# Fitting a nanobody to an acyl carrier protein

How can one binder satisfy both oily side chains and charged ones? The target, an acyl carrier protein from Sphingomonadales, presents both: its helices carry Val38, Leu42 and Met43 close to the acidic Glu45 and Asp46, with Arg49 and Glu51 in a loop. A partner has to cover the hydrocarbon without stranding a charge. All structures and binding effects here come from computation, not measurement.

The target sequence: MTDIEQRVLALFHELFQDQGIELNADFYDLGGDSNMAVTFGLMLEDEFRIEIPLDLLEEVTSAAGLAAWIADMKGGQCAA

The starting nanobody: EVQLVESGGGLVQAGGSLRLSCVASGITSDRFVIAWYRQPPGNERDWVATIGSGRAAYADSVKGRFTVSRDNAKNTLYLQMNSLEPEDTATYYCWDVYRNIWGQGTLVTVSS

A model of the two together, with the target as the first chain:
Amino acid sequence: MTDIEQRVLALFHELFQDQGIELNADFYDLGGDSNMAVTFGLMLEDEFRIEIPLDLLEEVTSAAGLAAWIADMKGGQCAA
Amino acid sequence: EVQLVESGGGLVQAGGSLRLSCVASGITSDRFVIAWYRQPPGNERDWVATIGSGRAAYADSVKGRFTVSRDNAKNTLYLQMNSLEPEDTATYYCWDVYRNIWGQGTLVTVSS
Repeated sequence: MTDIEQRVLALFHELFQDQGIELNADFYDLGGDSNMAVTFGLMLEDEFRIEIPLDLLEEVTSAAGLAAWIADMKGGQCAA
Repeated sequence: EVQLVESGGGLVQAGGSLRLSCVASGITSDRFVIAWYRQPPGNERDWVATIGSGRAAYADSVKGRFTVSRDNAKNTLYLQMNSLEPEDTATYYCWDVYRNIWGQGTLVTVSS
């Protein structure tokens, strides 16, 4: 599990208060809604200091997917 | 230990304005995402707004009327509520998302 994956997963655990959440768990299956998705986008911006489209969670719904998106946006030091 | 205390609630006439405060104590990190929620009488809590380090987002029902701001020197968040309507009557809570800590709430009553 990458550093970015660990950090995104930690934010899932904090938002849902459930340490059993796994990388592939779906945000909306966990009980998330569109309002929580906006708040989570701001948590991601706060954690990674990049702009997160607040509608990103409509398309990318798991910690693994969000971590991949974030890694791509940060310019690929980890991808190299 | 993090503790949140809301204040500034009260009775206000429709069309009026009110500013709520949320004082956060014990926060020592720059991770700072606080949400405002409200619970109308007999209803569930509804999201109002969230402020992060760079920007705030608002529920559609309050856009253009409510503004969230913060004073980092005082560890205080403000919710400026303008053009209040009776439907805004609720107990207003702030919530520290990272620590899952809620304040005790402050009651806002909007009368016509």

Numbering is sequential along each chain, with no antibody scheme. Each step edits the nanobody and is compared with the working design, the best so far.

## Ser53→Gly and Asn100→Lys

What follows from glycine in CDR2 and lysine in CDR3? The pair comes out behind in the prediction. Lys100 gains a hydrogen bond to the backbone of the target's Glu14, but Gly53 gives up serine's bond to the target's Asp46. That loss may outweigh the gain, and neither edit stays.

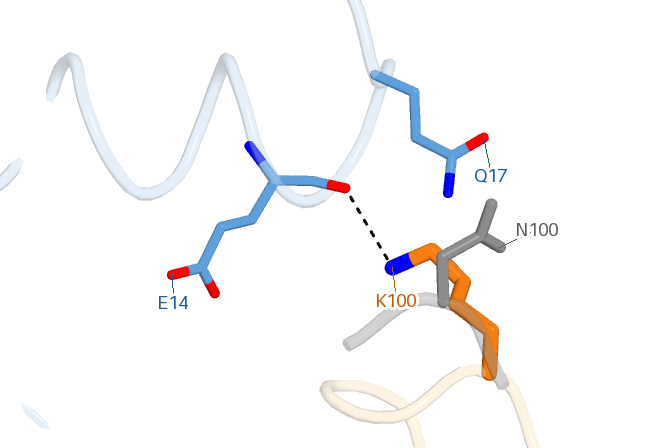
Asn100→Lys beside the target's Glu14 and Gln17, with the old side chain gray, the new one orange and target residues blue. Dashes in these pictures mark polar contacts in a single prediction; a bond that most other predictions lack is treated as absent in the text.

## Ala57→Ile

What does a larger side chain do at CDR2 position 57? Predicted binding is essentially unchanged. Isoleucine nestles against the target's Val38, Leu42 and Leu54, which alanine only grazes. The nanobody's Arg31 meanwhile loses its salt bridge to the target's Glu47, perhaps offsetting this. The starting design stands.

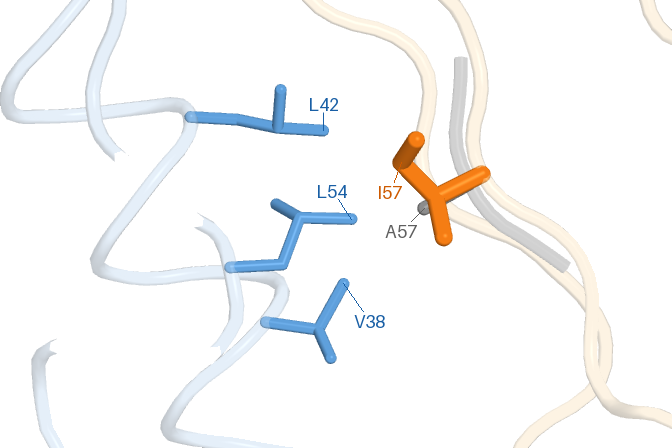
Ala57→Ile with the target's Val38, Leu42 and Leu54.

## Ser53→Arg and Ala57→Ile

And if arginine at 53 accompanies that isoleucine? The pair is predicted to bind better and enters the working design. Arg53 replaces serine's hydrogen bond with a salt bridge to the target's Asp46 and lies along its Arg49, despite their like charges. Since Ile57 alone changes little, arginine appears to make the difference, at least in its company.

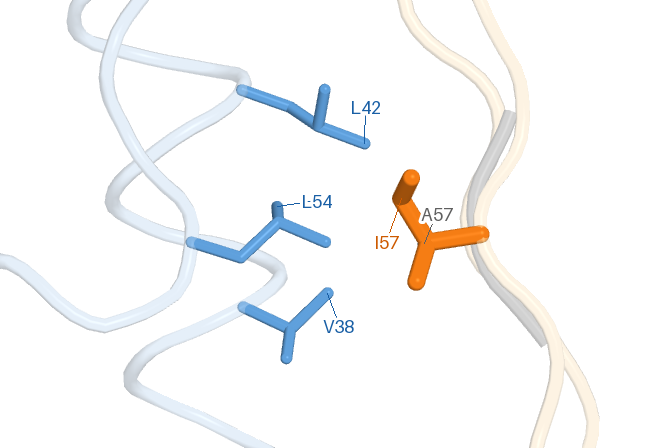
Ala57→Ile, in the paired edit, with the target's Val38, Leu42 and Leu54.

## Arg55→Gln

How does a neutral amide fare at CDR2 position 55? It is expected to hurt, so arginine stays. Arg55 forms salt bridges with the target's Glu45 and Glu51 and hydrogen-bonds to its Ile52 backbone. Glutamine still touches the target's Leu42 and bonds to Glu45, but probably lacks the charge and reach to do the rest.

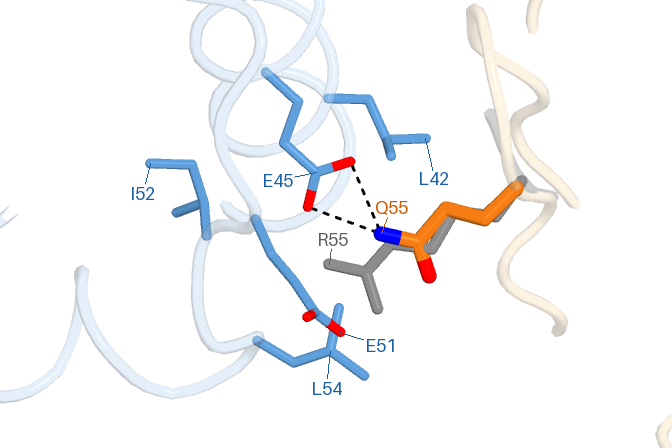
Arg55→Gln with the target's Leu42, Glu45, Glu51, Ile52 and Leu54.

## Arg55→Phe

What about an aromatic ring there? Phenylalanine comes out far behind in the prediction and is dropped. The model cannot place this variant reliably, so its contacts are unknown, though a ring plainly offers the target's glutamates no countercharge.

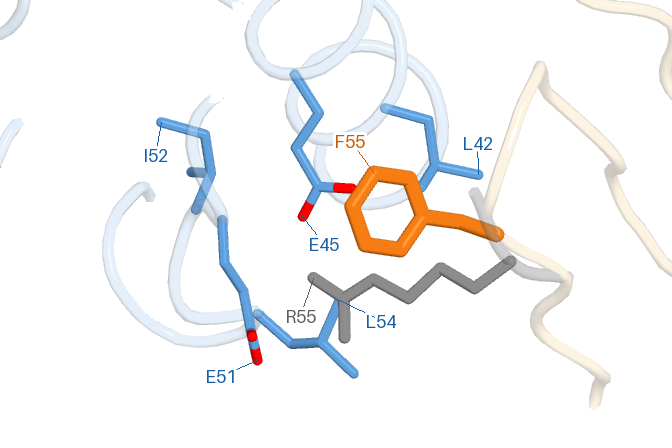
Arg55→Phe, laid onto the earlier design's pose, near the target's Leu42, Glu45 and Glu51.

## Phe32→Ala and Ile34→Met

What comes of alanine and methionine in CDR1? Together they are predicted to stabilize the complex, and both are kept. Position 32 bonds through its backbone to the target's Asp46 before and after, while 34 has no lasting contact. Arg55 even loses its bridge to the target's Glu51, so the contacts do not explain the gain.

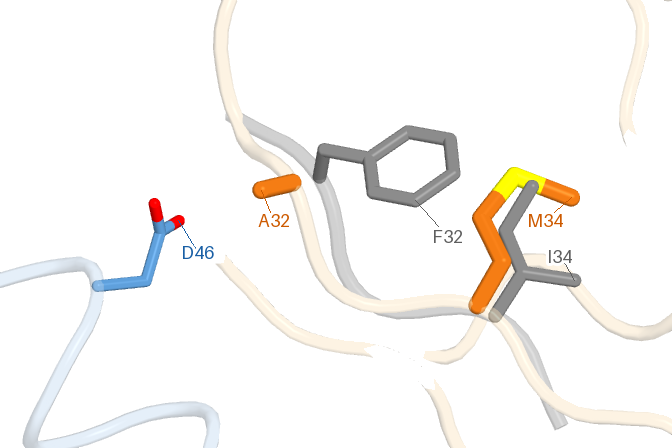
Phe32→Ala and Ile34→Met with the target's Asp46.

## Arg53→Asn

How does asparagine compare at 53? It scores below the working design in the prediction and is discarded. Arginine rests against the target's Arg49, whereas asparagine only brushes its Asp46. Length and charge may both count, although arginine's bridge to Asp46 does not appear in every model.

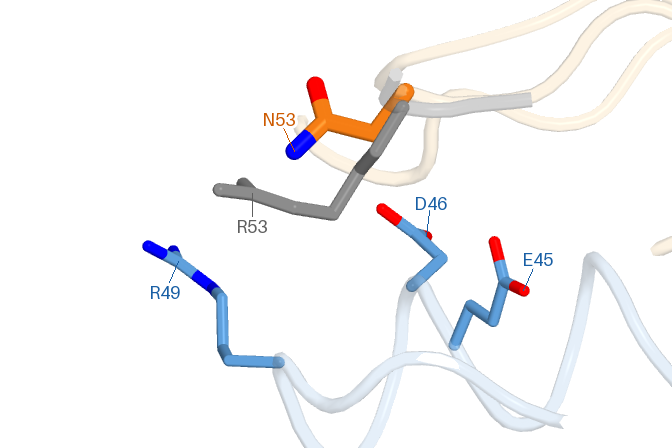
Arg53→Asn with the target's Glu45, Asp46 and Arg49.

## Ile57→Ala and Tyr98→Phe

Suppose 57 returns to alanine while CDR3's tyrosine loses its hydroxyl? The pair is expected to hurt and is set aside. Ala57 surrenders close contact with the target's Val38 and Leu54. Phe98 touches the target's Leu11, Met43 and Asp46 but loses the hydrogen bond to Asp46. Either loss could be responsible, despite salt bridges regained elsewhere.

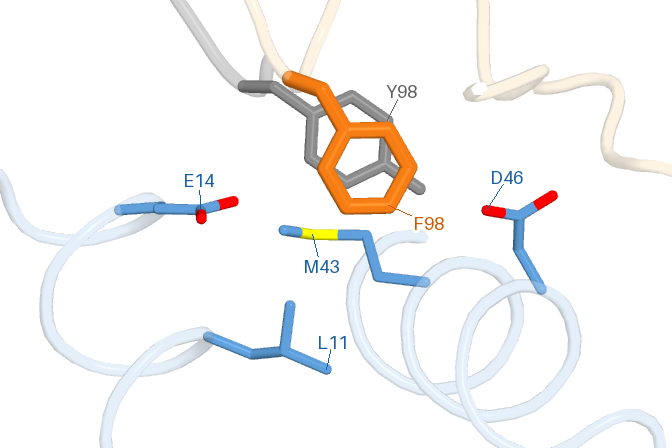
Tyr98→Phe with the target's Leu11, Glu14, Met43 and Asp46.

## Val97→Pro

What does proline do in CDR3? It comes out ahead in the prediction and joins the working design. Like valine, it sits against the target's Thr39 and Met43. Nearby, Trp95 and Tyr98 regain contact with the target's Leu15 and Leu11, respectively, and Arg55 recovers its bridge to the target's Glu51. Proline restricts the backbone and may hold the loop in a suitable shape.

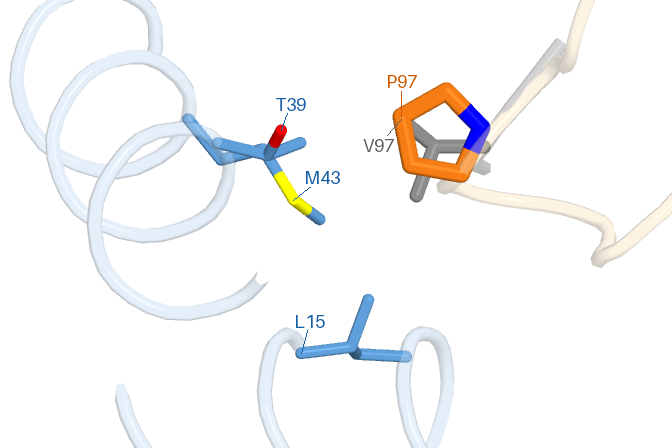
Val97→Pro with the target's Leu15, Thr39 and Met43.

## Arg53→Ile and Ile57→Leu

How do isoleucine at 53 and leucine at 57 fare? This variant is predicted to bind worse and is not kept. Leu57 adds the target's Leu42 to its contacts, while Ile53 still meets the target's Arg49 but cannot pair with Asp46. The missing charge is a plausible cause, though the edits are not separated.

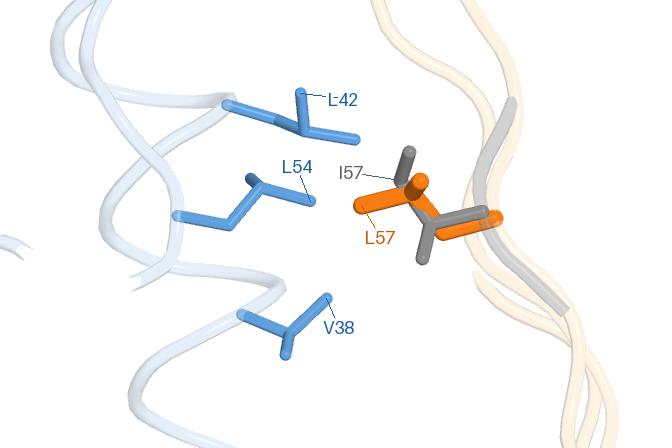
Ile57→Leu with the target's Val38, Leu42 and Leu54.

## Val33→Glu and Tyr98→Gly

What happens with an acid in CDR1 and glycine at 98? The pair is predicted to destabilize the complex greatly and is rejected. Val33 covers the target's Leu42 and Met43; glutamate leaves Leu42 and brings negative charge near the target's Asp46. Glycine removes tyrosine's packing and hydrogen bond, and Ala32 and Arg53 also lose their bonds to Asp46. Both edits could contribute.

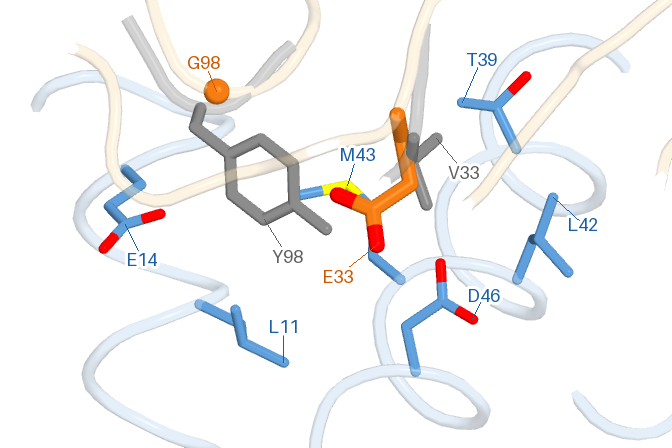
Val33→Glu and Tyr98→Gly with the target's Leu11, Leu42, Met43 and Asp46.

## Gly52→Tyr and Arg55→Leu

How does CDR2 respond to tyrosine and leucine? The variant falls far behind in the prediction, and the working design stands. No trustworthy pose emerges. Leucine cannot make Arg55's salt bridges, and tyrosine may crowd the spot where Gly52 skims the target's Leu42.

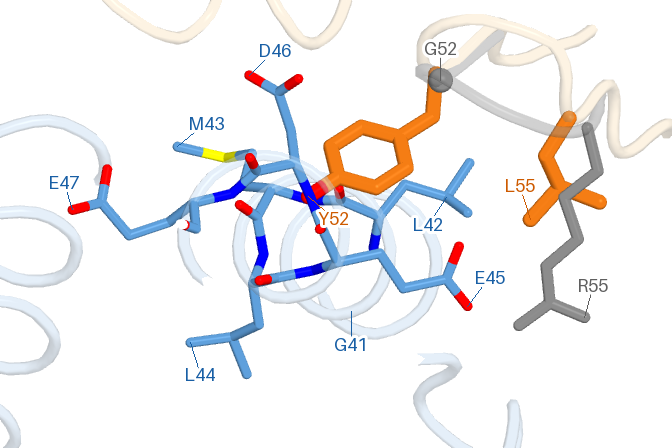
Gly52→Tyr and Arg55→Leu, laid onto the earlier design's pose, beside the target's Gly41 through Glu47.

## Arg55→Phe in the current design

What does phenylalanine at 55 do with Ala32, Met34 and Pro97 present? Again it is predicted to bind far worse and is dropped. This time there is a pose: the ring touches the target's Leu42, but arginine's links to Glu45, Glu51, Ile52 and Leu54 vanish. Hydrophobic contact alone seems a poor substitute.

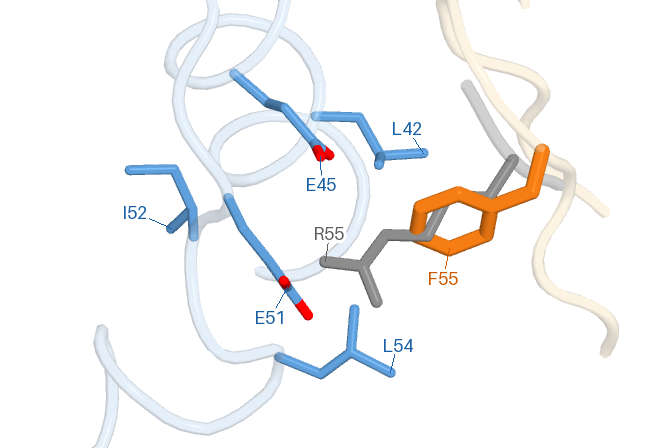
Arg55→Phe with the target's Leu42, Glu45, Glu51, Ile52 and Leu54.

## Gly52→Asn and Tyr98→Trp

What of asparagine at 52 with tryptophan at 98? They are expected to hurt badly, and neither is retained. Asn52 meets the target's Leu42 and bonds to its Glu45. Trp98 spreads onto the target's Asp46 and Glu47 but loses tyrosine's hydrogen bond, and Arg31 trades the target's Glu14 for Glu47. The contacts do not readily explain so large a drop.

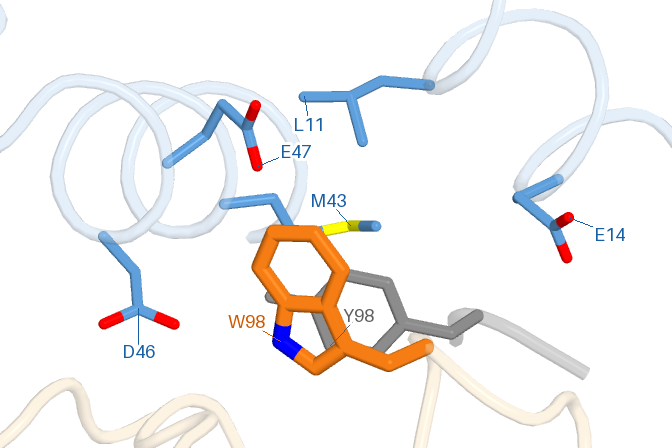
Tyr98→Trp with the target's Leu11, Glu14, Met43, Asp46 and Glu47.

## Val33→Gln

How does an uncharged polar residue do at 33? Glutamine scores far below the working design in the prediction, so valine remains. Its pose is too uncertain to read. Taken with the glutamate variant, this suggests that a longer, polar side chain suits the target's Leu42 and Met43 poorly, charged or not.

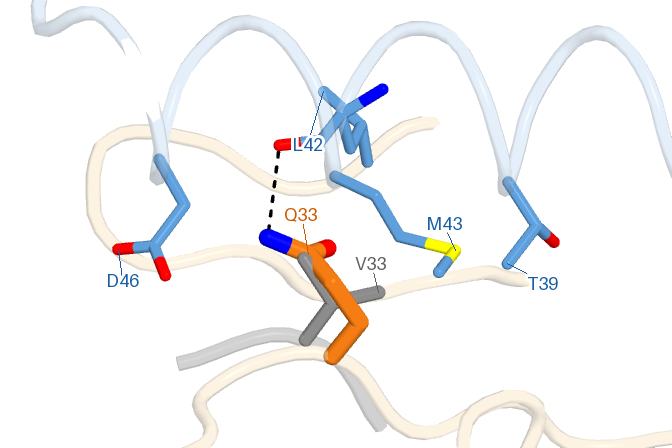
Val33→Gln with the target's Thr39, Leu42, Met43 and Asp46.

## Gly52→Thr and Arg99→Val

And threonine at 52 with valine in CDR3? The pair is predicted to bind far worse and is left out. Position 99 hardly reaches the target's Gln17 either way. Thr52 presses against the target's Leu42, while Ala32, Val33 and Arg53 lose contacts and framework Tyr37 newly meets the target's Asn35 and Thr39. Bulk at 52 may shift the whole nanobody, though Val99 cannot be ruled out.

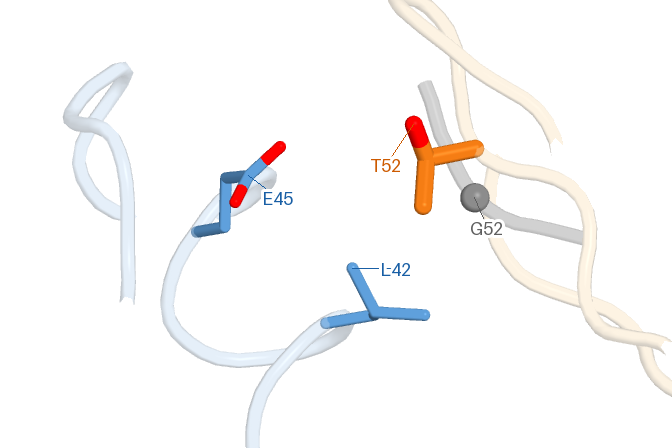
Gly52→Thr with the target's Leu42 and Glu45.

## What this target asks of a binder

The best design carries Phe32→Ala, Ile34→Met, Ser53→Arg, Ala57→Ile and Val97→Pro. It is predicted to bind far better than the start, with a confidently modelled interface.

Its sequence: EVQLVESGGGLVQAGGSLRLSCVASGITSDRAVMAWYRQPPGNERDWVATIGRGRAIYADSVKGRFTVSRDNAKNTLYLQMNSLEPEDTATYYCWDPYRNIWGQGTLVTVSS

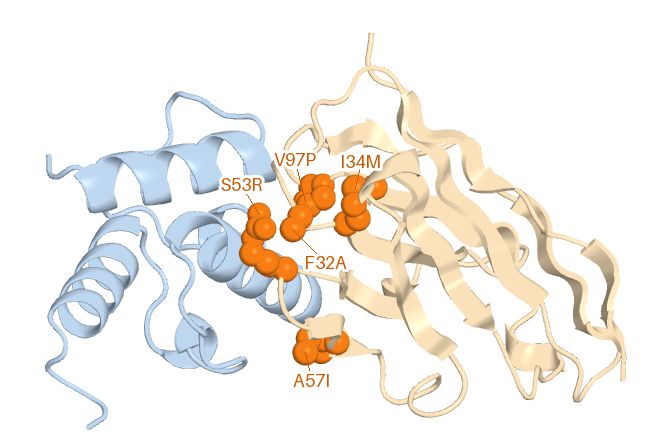
The final complex, with the target pale blue, the nanobody pale orange and side chains that differ from the start as orange spheres.

The predictions favor compact nonpolar side chains over the target's oily patch: Val33 on Leu42 and Met43, and Pro97 on Thr39 and Met43. Ile57 covers the target's Val38 and Leu54, though it brings little alone. Ala32 and Met34 are favored as a pair, for unclear reasons. The nanobody's Arg31, Trp47, Thr50 and Trp95 also line the interface but are untested.

For the target's acids, the predictions favor long, positive side chains: Arg55 for Glu45 and Glu51, and Arg53 for Asp46. Tyr98 serves both chemistries, with its ring on the target's Leu11 and Met43 and a hydrogen bond to Asp46, although its replacements all come with other edits.

They disfavor neutral residues at 55 and long polar ones at 33. Glycine is also the safer choice at 52, since every variant that enlarges it, always alongside another edit, is predicted to bind far worse.